# Meeting a Glutamate on Interleukin-36 Gamma

## The glutamate and its surroundings

How should a small antibody domain approach a negatively charged side chain on a loop, with greasy residues close by? The target is interleukin-36 gamma, an inflammatory signalling protein of the interleukin-1 family. The binder is a nanobody, a single antibody domain with three variable loops: CDR1, CDR2 and CDR3.

Target sequence: MLHFRANPDHSKTLQAAHPEVGIISDLNQQVWALQNETLVAVPQSGNAVPVKVAVFPCQHREALEQGKGDPIYMGIDRQEICLSCEDAGKPTLQLKKQNLRDLYDNREPVKSFLFYHSRPGGTSTFESAAFPGWFIASSQKSEPLCLTSELGTTYNTAFNFEIKT

Starting binder: EVQLVESGGGLVQAGGSLRLSCVASGIGARIYGAAWYRQPPGNERDWVATIFRGITSYADSVKGRFTVSRDNAKNTLYLQMNSLEPEDTATYYCWDLDRDIWGQGTLVTVSS

Modelled complex:
């Protein structure tokens, strides 16, 4: 069922969507970056290069848990590399070969690549859809990003997403 | 400081082959995740191929014809280009994903 409308999105046509692209940082002034092919949170200094993260929404919210924020897929901008949550003895954040647009175009949610993006208080959290209660986290020690179920401890799960496109 | 230098470009007839090289040099120079891009005359840079953790990926326009590889001992990224077409004419750049740095480019011209 369609309803519209004025003109910026009439729009009428379902155009090929473009991902939102941006830089992510935690509240301890660490930015997401690639170092030695690993996604890390490190202090932004003269030699740290923030990684650009591309985000697509999942088109199938009706098949997903409600009240958890916006379902999204996250990848490395302009690359076929996406963030995934896998069971490696425990819920583990990984980078996997995956075309981000293919996830967007999939007829069903691909939960291992899906995160619920919520913005409580204006900062972002990213909860794994495959592992409810587990969030993308950084430590204060300039370490690889991980998943945690322990909120409000040594791990930080609140981030700023600064759009660059 | 780390620098990327591409080489191996040149003039080749359609159907021919070329092998491009990208050498990383400088203190701490090691190629990790890396990609090849190309810029056709008068156009934007287009993604060609990526190698990341030993896994390769390719743009549809080059699948089956181009192969990206990495030699860690020589600190060199390669692009083997086979069955070249005039549409492959471009300046080819290597890009280091970690450092977000580019080489100067090497020109490939494919004549019919």
């Amino acid at each position: 069922m369609l309803h519209f409308r004025a003109n910026p999105d009439h729009s009428k046509t379902l155009q090929a969507a473009h991902p939102e692209v941006g830089i992510i940082s935690d509240l301890n002034q660490q930015v997401w970056a690639l170092q030695n092919e690993t996604l890390v949170a490190v202090p932004q200094s003269g030699n740290a290069v923030p990684v650009k993260v591309a985000v697509f929404p999942c088109q199938h919210r009706e098949a997903l848990e409600q009240g958890k924020g916006d379902p999204i897929y996250m990848g490395i901008d302009r690359q076929e590399i996406c963030l995934s949550c896998e069971d490696a003895g425990k819920p583990t954040l990984q980078l996997k070969k995956q075309n981000l647009r293919d996830l967007y175009d999939n007829r069903e949610p691909v939960k291992s690549f899906l995160f619920y993006h919520s913005r409580p208080g204006g900062t972002s959290t990213f909860e794994s859809a495959a592992f409810p209660g587990w969030f993308i986290a950084s430590s204060q020690k300039s370490e690889p990003l991980c998943l945690t179920s322990e909120l409000g401890t040594t791990y930080n799960t609140a981030f700023n997403f600064e759009i660059k496109t | 400081e780390v620098q990327l230098v591409e080489s191996g470009g040149g003039l080749v007839q359609a159907g021919g082959s070329l092998r491009l090289s990208c050498v990383a040099s400088g203190i701490g120079a090691r190629i990790y995740g890396a990609a090849w891009y190309r810029q056709p005359p008068g156009n934007e840079r287009d993604w060609v191929a990526t190698i990341f953790r030993g896994i390769t990926s390719y743009a549809d326009s080059v699948k089956g014809r181009f192969t990206v590889s990495r030699d860690n001992a020589k600190n060199t990224l390669y692009l083997q280009m086979n069955s070249l077409e005039p549409e492959d004419t471009a300046t080819y750049y290597c890009w280091d994903l970690d450092r977000d740095i580019w080489g100067q480019g090497t020109l490939v011209t494919v004549s019919s």

Residues are numbered sequentially along each chain shown. The glutamate is the target's E37. In the starting design, the binder's R70 forms a salt bridge with it, and R53, G33, F52 and Y32 also meet it. Around it lie the target's N36, the polar Q79, the acidic E80, the basic K97 and a greasy group: L34, I81 and L95.

Nothing here has been measured at the bench: structures and effects alike are computed. Each mutant is compared with the current lead, and only a mutant predicted to be better replaces it.

## CDR1 and the start of CDR3

Problem: Position 32 of the binder is a tyrosine in CDR1. With an acidic residue in the neighborhood, what does Y32->R do?

Solution: Predicted affinity falls, and the starting design remains the current lead. Y32 lies against the target's N36 and E37, whereas the model finds no reliable placement for R32. Opposite charge alone evidently does not secure a predicted fit, and the contacts do not say why.

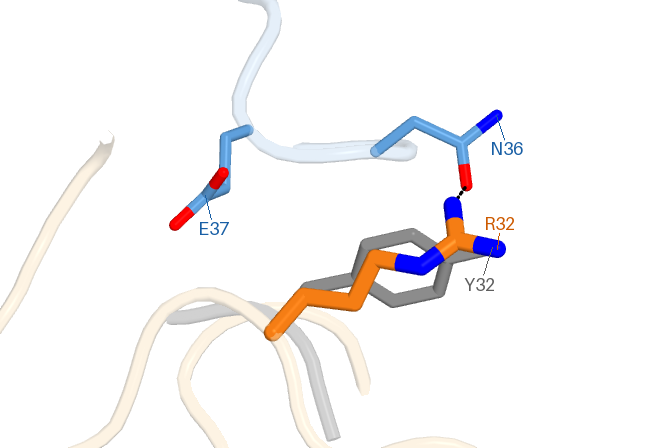
Y32->R in close-up, with the old side chain in gray, the new one in orange and the target's N36 and E37 in blue. Only one of the repeated predictions is pictured each time, with dashes for its possible hydrogen bonds; some don't hold up in repeat predictions, and the text doesn't count them.

Problem: Now take Y32->P + L97->M, one change in CDR1 and one in CDR3. Does the pair help or hurt?

Solution: Computed binding goes up by a large margin, and both changes carry forward. P32 keeps only a light touch on the target's E37, and G33 loses its backbone hydrogen bond there. M97, however, reaches the target's L34 as well as Q79, where L97 met only Q79. Methionine's long, greasy side chain probably suits L34, but the two changes came together, so neither earns the credit alone.

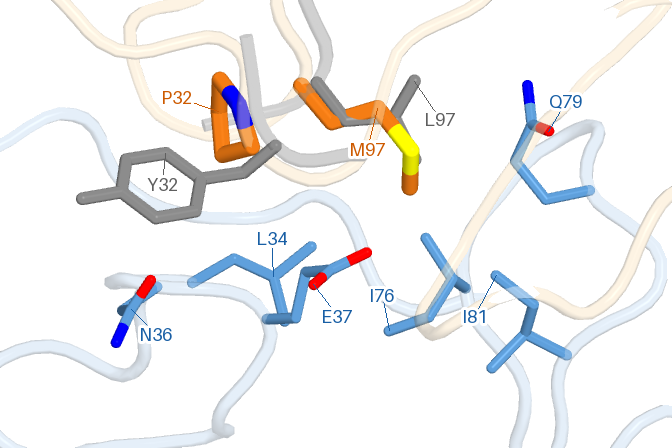
Y32->P and L97->M beside the target's L34, N36, E37, I76, Q79 and I81.

## The middle of CDR2

Problem: F52 sits in CDR2. F52->Y keeps the ring and adds a hydroxyl group. Is that a small matter?

Solution: No, predicted affinity falls sharply, and F52 stays. Phenylalanine packs against the target's L34, E37, I81 and L95; the tyrosine version has no dependable modelled position. The added polar group may be unwelcome among so many greasy neighbors.

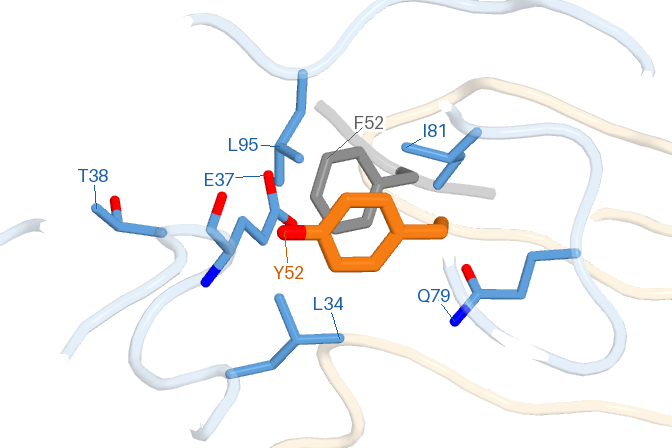
F52->Y and the surrounding target residues L34, E37, T38, Q79, I81 and L95.

Problem: What if the side chain stays greasy but loses its ring, as in F52->L?

Solution: This change is expected to hurt badly, so the current lead is unchanged. The contacts of F52 with the target's L34, E37, I81 and L95 have no trustworthy counterpart in the mutant. Leucine is smaller than phenylalanine and may fill this space less well against the present background.

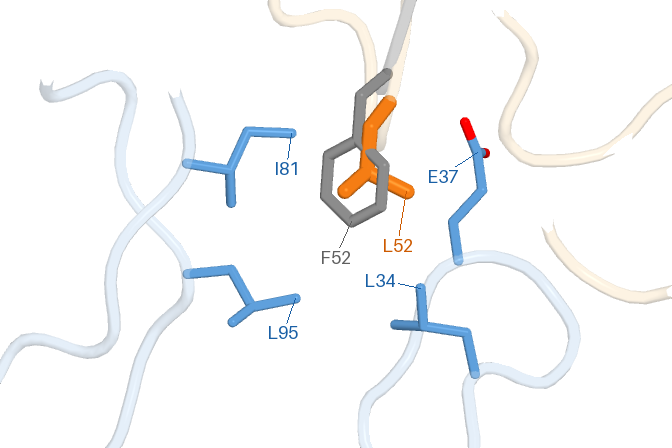
F52->L in close-up with the target's L34, E37, I81 and L95.

## Around all three loops

Problem: Back in CDR1, P32->I swaps one greasy residue for another. Does it matter which one stands here?

Solution: It does: computed binding drops steeply, and P32 is kept. P32 only brushes the target's E37, so there was little contact to lose, yet the model can no longer place the mutant with confidence. The contacts do not explain so large an effect.

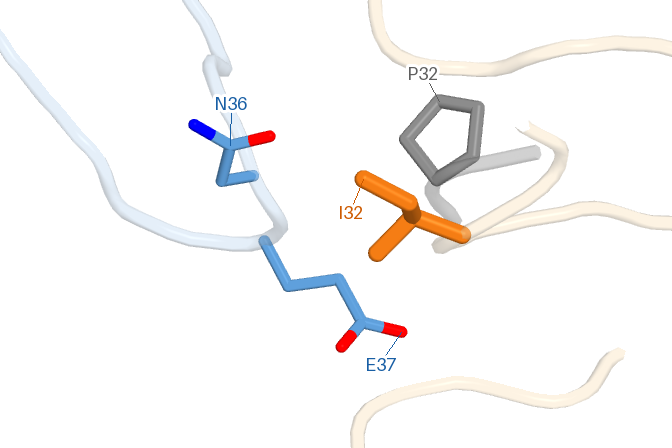
P32->I shown with the target's N36 and E37.

Problem: Can aromatic rings serve in several places at once? Consider R53->Y + T56->Y + M97->Y, two changes in CDR2 and one in CDR3.

Solution: Predicted affinity falls by a wide margin, and all three are dropped. In the current lead, R53 holds the target's E37 through its backbone, its side chain and packing; T56 makes a backbone hydrogen bond to K97; M97 covers L34 and Q79. None of these can be traced reliably in the mutant. Three bulky rings may simply be too much, but the blame cannot be divided.

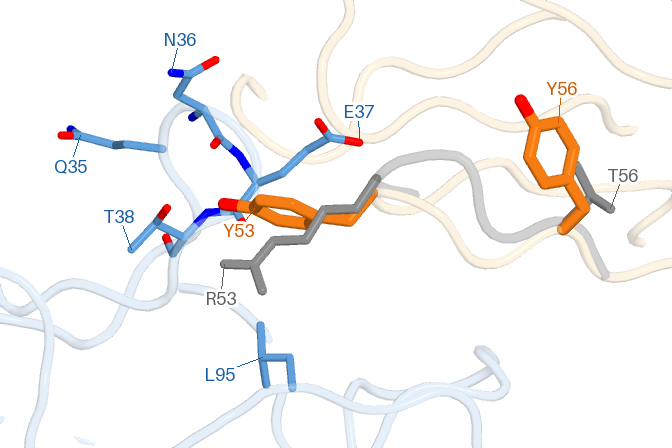
R53->Y and T56->Y laid onto the earlier design's pose, near the target's Q35, N36, E37, T38 and L95.

Problem: G33->L + T50->I + D98->T puts one change in each variable loop. What follows from trading a tiny, a polar and an acidic residue?

Solution: A severe loss in computed binding, so the current lead stands. T50 had bonded to and packed on the target's Q79, and D98 had packed on L34 and Q35 while bonding to the backbone of N36. G33 had only grazed E37. The mutant has no credible docked arrangement. Losing polar groups that meet polar partners is a likely factor, though the changes are not separated.

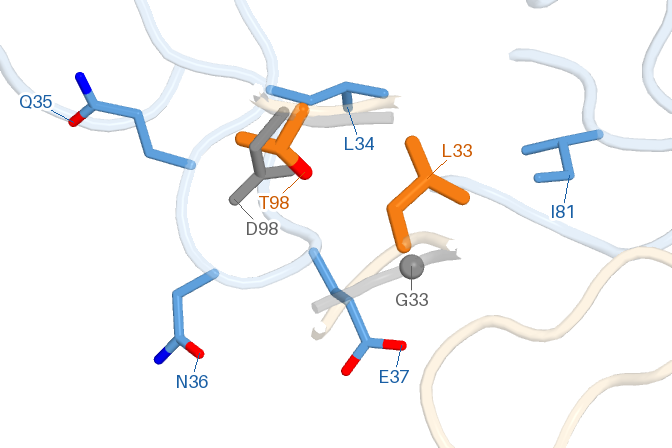
G33->L and D98->T laid onto the earlier design's pose, with the target's L34, Q35, N36, E37 and I81.

Problem: Take position 50 by itself. T50->D is still small and polar, but now carries a negative charge. Will it do?

Solution: It is expected to hurt greatly, and T50 remains. The threonine's hydrogen bond and packing with the target's Q79 are no longer seen in any confident model. The new charge is the plainest suspect, as the neutral threonine already met a neutral partner.

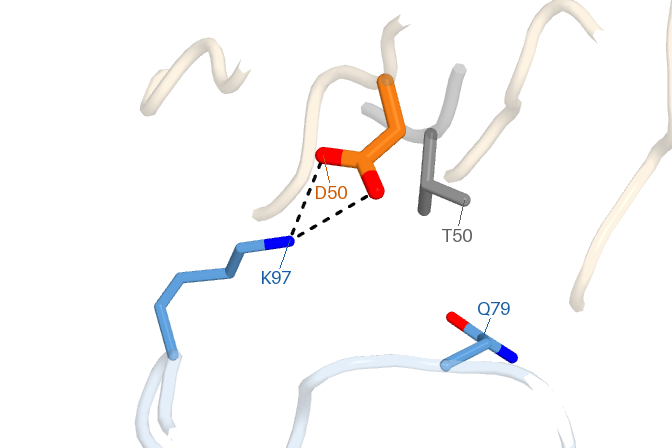
T50->D in close-up with the target's Q79 and K97.

## CDR3 faces the target strand

Problem: D98->E in CDR3 keeps the acid and lengthens the side chain. Is extra length useful?

Solution: Predicted affinity rises, and E98 joins the current lead. Packing on the target's L34 and Q35 persists, as does the side-chain hydrogen bond to the backbone of N36. A further bond appears, to the backbone of E37. The longer side chain probably allows that added reach.

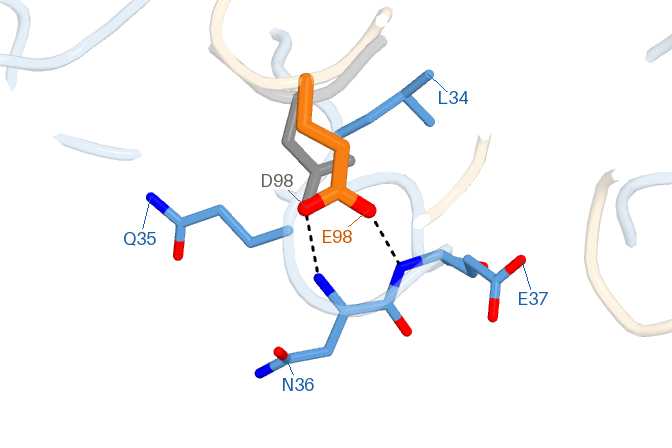
D98->E with the target's L34, Q35, N36 and E37.

Problem: Next door, M97->I exchanges a long, flexible greasy side chain for a shorter, branched one. Is greasiness enough?

Solution: Apparently not, since computed binding falls heavily and M97 is retained. I97 still packs on the target's Q79 but loses L34. Its shorter side chain is a reasonable explanation for the lost contact.

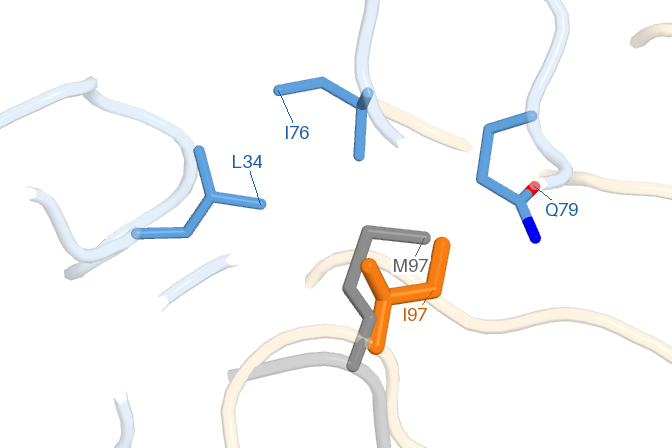
M97->I beside the target's L34, I76 and Q79.

## CDR2 around E37 and E80

Problem: Return to E37's neighbor, R53 in CDR2. R53->V removes both the charge and the polar groups. What is the cost?

Solution: The cost is large: predicted affinity plunges, and R53 stays for now. V53 keeps the backbone hydrogen bond to the target's E37 and still packs on it, but the side-chain bond to E37's backbone is gone. A greasy side chain may be a poor match for this polar spot.

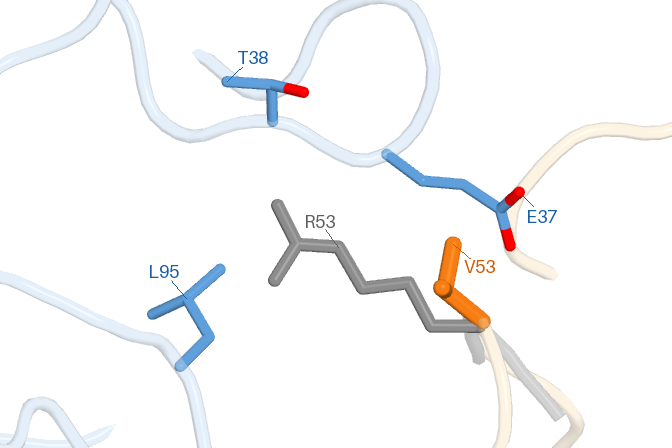
R53->V near the target's E37, T38 and L95.

Problem: Then what of R53->D, which puts an acid beside an acid?

Solution: Surprisingly, computed binding goes up, and D53 enters the current lead. The backbone hydrogen bond and the packing on the target's E37 remain, while the arginine's side-chain bond disappears and two like charges come close. Charge argues against this result, and the contacts do not account for it. It does show that the arginine is not essential in the model.

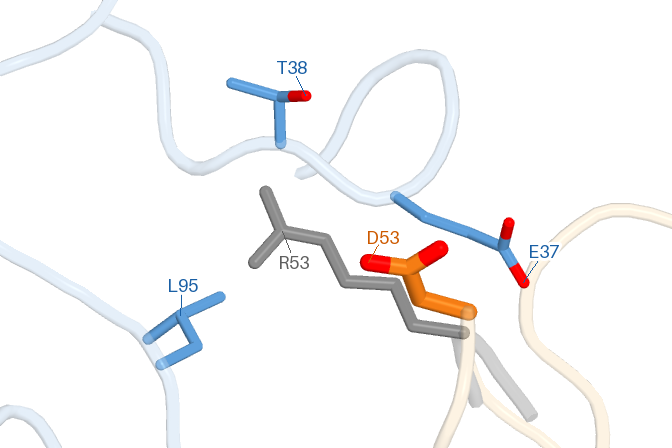
R53->D with the target's E37, T38 and L95.

Problem: S57 is a small residue near the end of CDR2. S57->G strips away its side chain. Would anyone notice?

Solution: The model does: the change is expected to hurt, and S57 is kept. Serine packs on the target's E80, while glycine scarcely meets it. With no side chain to offer, that loss is the likely reason.

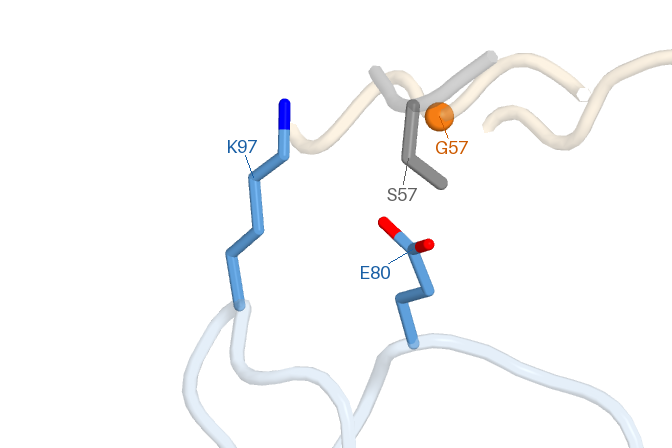
S57->G in close-up with the target's E80 and K97.

## The loops in combination

Problem: R30->T + T56->E + E98->H alters the charge in all three loops. How does the interface respond?

Solution: Poorly, with a steep fall in predicted affinity, so none is adopted. R30 had bonded to the target's N36, T56 had used its backbone to bond to K97, and E98 had held L34, Q35 and the backbones of N36 and E37. No sound model of the mutant preserves them. Lost charge at positions 30 and 98 may contribute, but the shares are unknown.

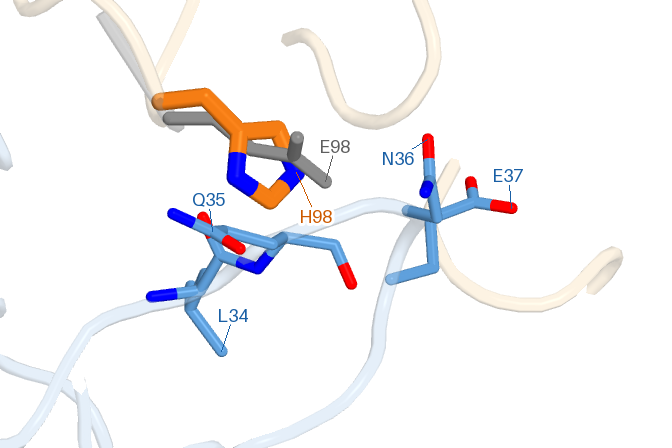
E98->H laid onto the earlier design's pose, with the target's L34, Q35, N36 and E37.

Problem: G33->P + E98->D pairs a stiffer residue in CDR1 with the return of the shorter acid in CDR3. Can the interface absorb both?

Solution: Computed binding tumbles, and the current lead keeps G33 and E98. In that lead, G33 again has its backbone hydrogen bond to the target's E37, and E98 bonds to the backbones of N36 and E37. Neither residue is confidently placed in the mutant. The shorter acid may lose reach, though G33->P could matter just as much.

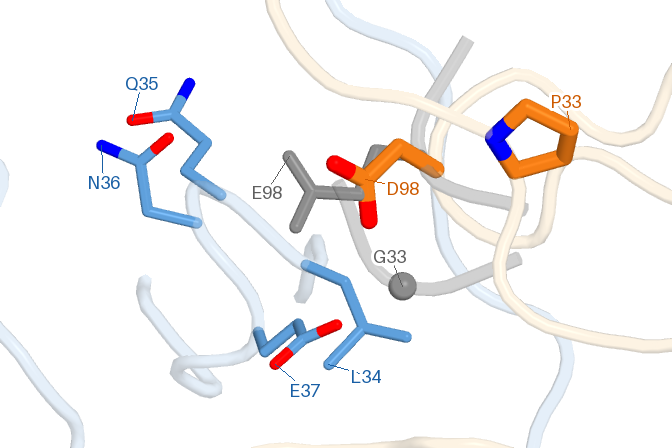
G33->P and E98->D with the target's L34, Q35, N36 and E37.

Problem: W95->E + E98->Y, both in CDR3, removes one acid and introduces another nearby. Does the exchange balance out?

Solution: It does not; predicted affinity drops severely, and both changes are discarded. W95 hardly meets the target's Q79, so the more visible loss is E98, with its packing on L34 and Q35 and its bonds to the backbones of N36 and E37. Tyrosine lacks the acid's charge, a possible reason, but the pair is not separated.

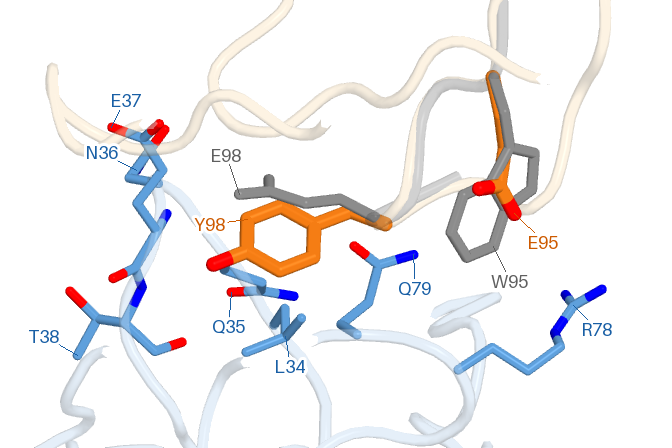
W95->E and E98->Y laid onto the earlier design's pose, near the target's L34, Q35, N36, E37, T38, R78 and Q79.

Problem: F52->L + D53->K + S57->T reworks CDR2. Can leucine at 52 be judged apart from its company?

Solution: Here the set is expected to help, and all three changes carry forward. L52 keeps the target's E37 and I81 but gives up L34 and L95. K53 retains its backbone bond to E37 without the like charge. T57 adds a side-chain bond to the backbone of Q79 and packs on E80 and K97. Elsewhere, W47 gains a bond to Q79 and packing on it, and I55 reaches I81. Relief of the charge clash is one plausible benefit, but credit belongs to the set.

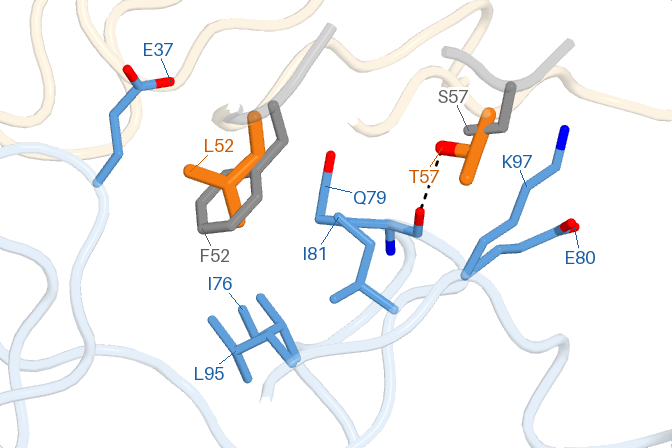
F52->L and S57->T with the target's E37, I76, Q79, E80, I81, L95 and K97.

Problem: Finally, A35->G + T50->L + I55->M trims CDR1 and makes CDR2 greasier. Is more grease better?

Solution: Computed binding falls far, and the current lead holds. L50 gains the target's I81 but loses the hydrogen bond to Q79. M55 keeps the contacts of I55, and G35 loses a faint one. W47 and M97 no longer pack on Q79, and T57 loses its bond to that residue's backbone. Leucine's lack of a polar group probably matters, though the three changes remain entangled.

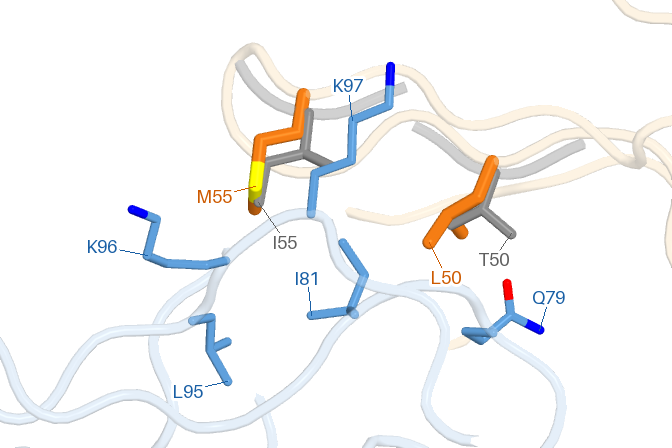
T50->L and I55->M beside the target's Q79, I81, L95, K96 and K97.

## What this target wants from a binder

The overall best is the lead that included L52, K53 and T57, predicted to bind far better than the start.

Final design: EVQLVESGGGLVQAGGSLRLSCVASGIGARIPGAAWYRQPPGNERDWVATILKGITTYADSVKGRFTVSRDNAKNTLYLQMNSLEPEDTATYYCWDMERDIWGQGTLVTVSS

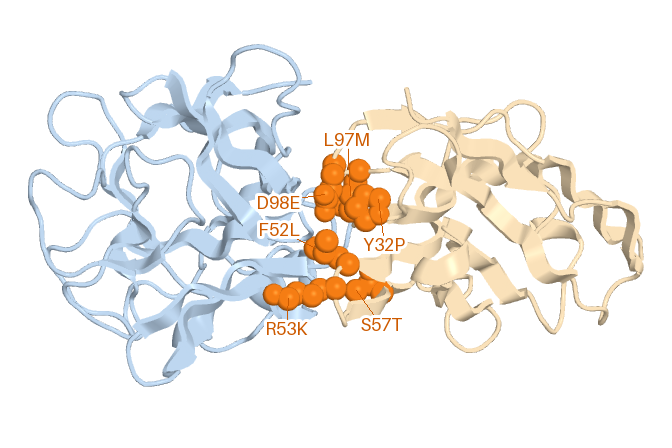
The whole final complex, with the target in pale blue, the binder in pale orange and the side chains that differ from the start as orange spheres.

Around the target's E37, the predictions favor a polar residue at binder position 53: aspartate beats arginine, lysine arrives within a successful set, and valine hurts. R70 supplies a salt bridge to E37 throughout, though it was never varied. Position 98 favors a long acid that can bond to the backbones of N36 and E37; glutamate beats aspartate directly, while histidine and tyrosine failed only in company.

At Q79, position 50 favors a small, neutral, polar threonine. Aspartate hurts on its own, and the greasy replacements failed in groups. Y37 and W47 add bonds to Q79 but were not tested. Position 57 favors a small side chain over none, with threonine's advantage over serine seen only within a set.

For the greasy patch, position 97 favors methionine's reach to L34 over isoleucine, and I55 covers I81 and L95. Position 52 depends on context: leucine hurt alone but belongs to the final set, and tyrosine hurt. Proline at 32 is favored over isoleucine, for reasons the contacts leave open.

What to avoid, then, is a negative charge at 50, a greasy valine at 53, a bare glycine at 57 and a shortened side chain at 97.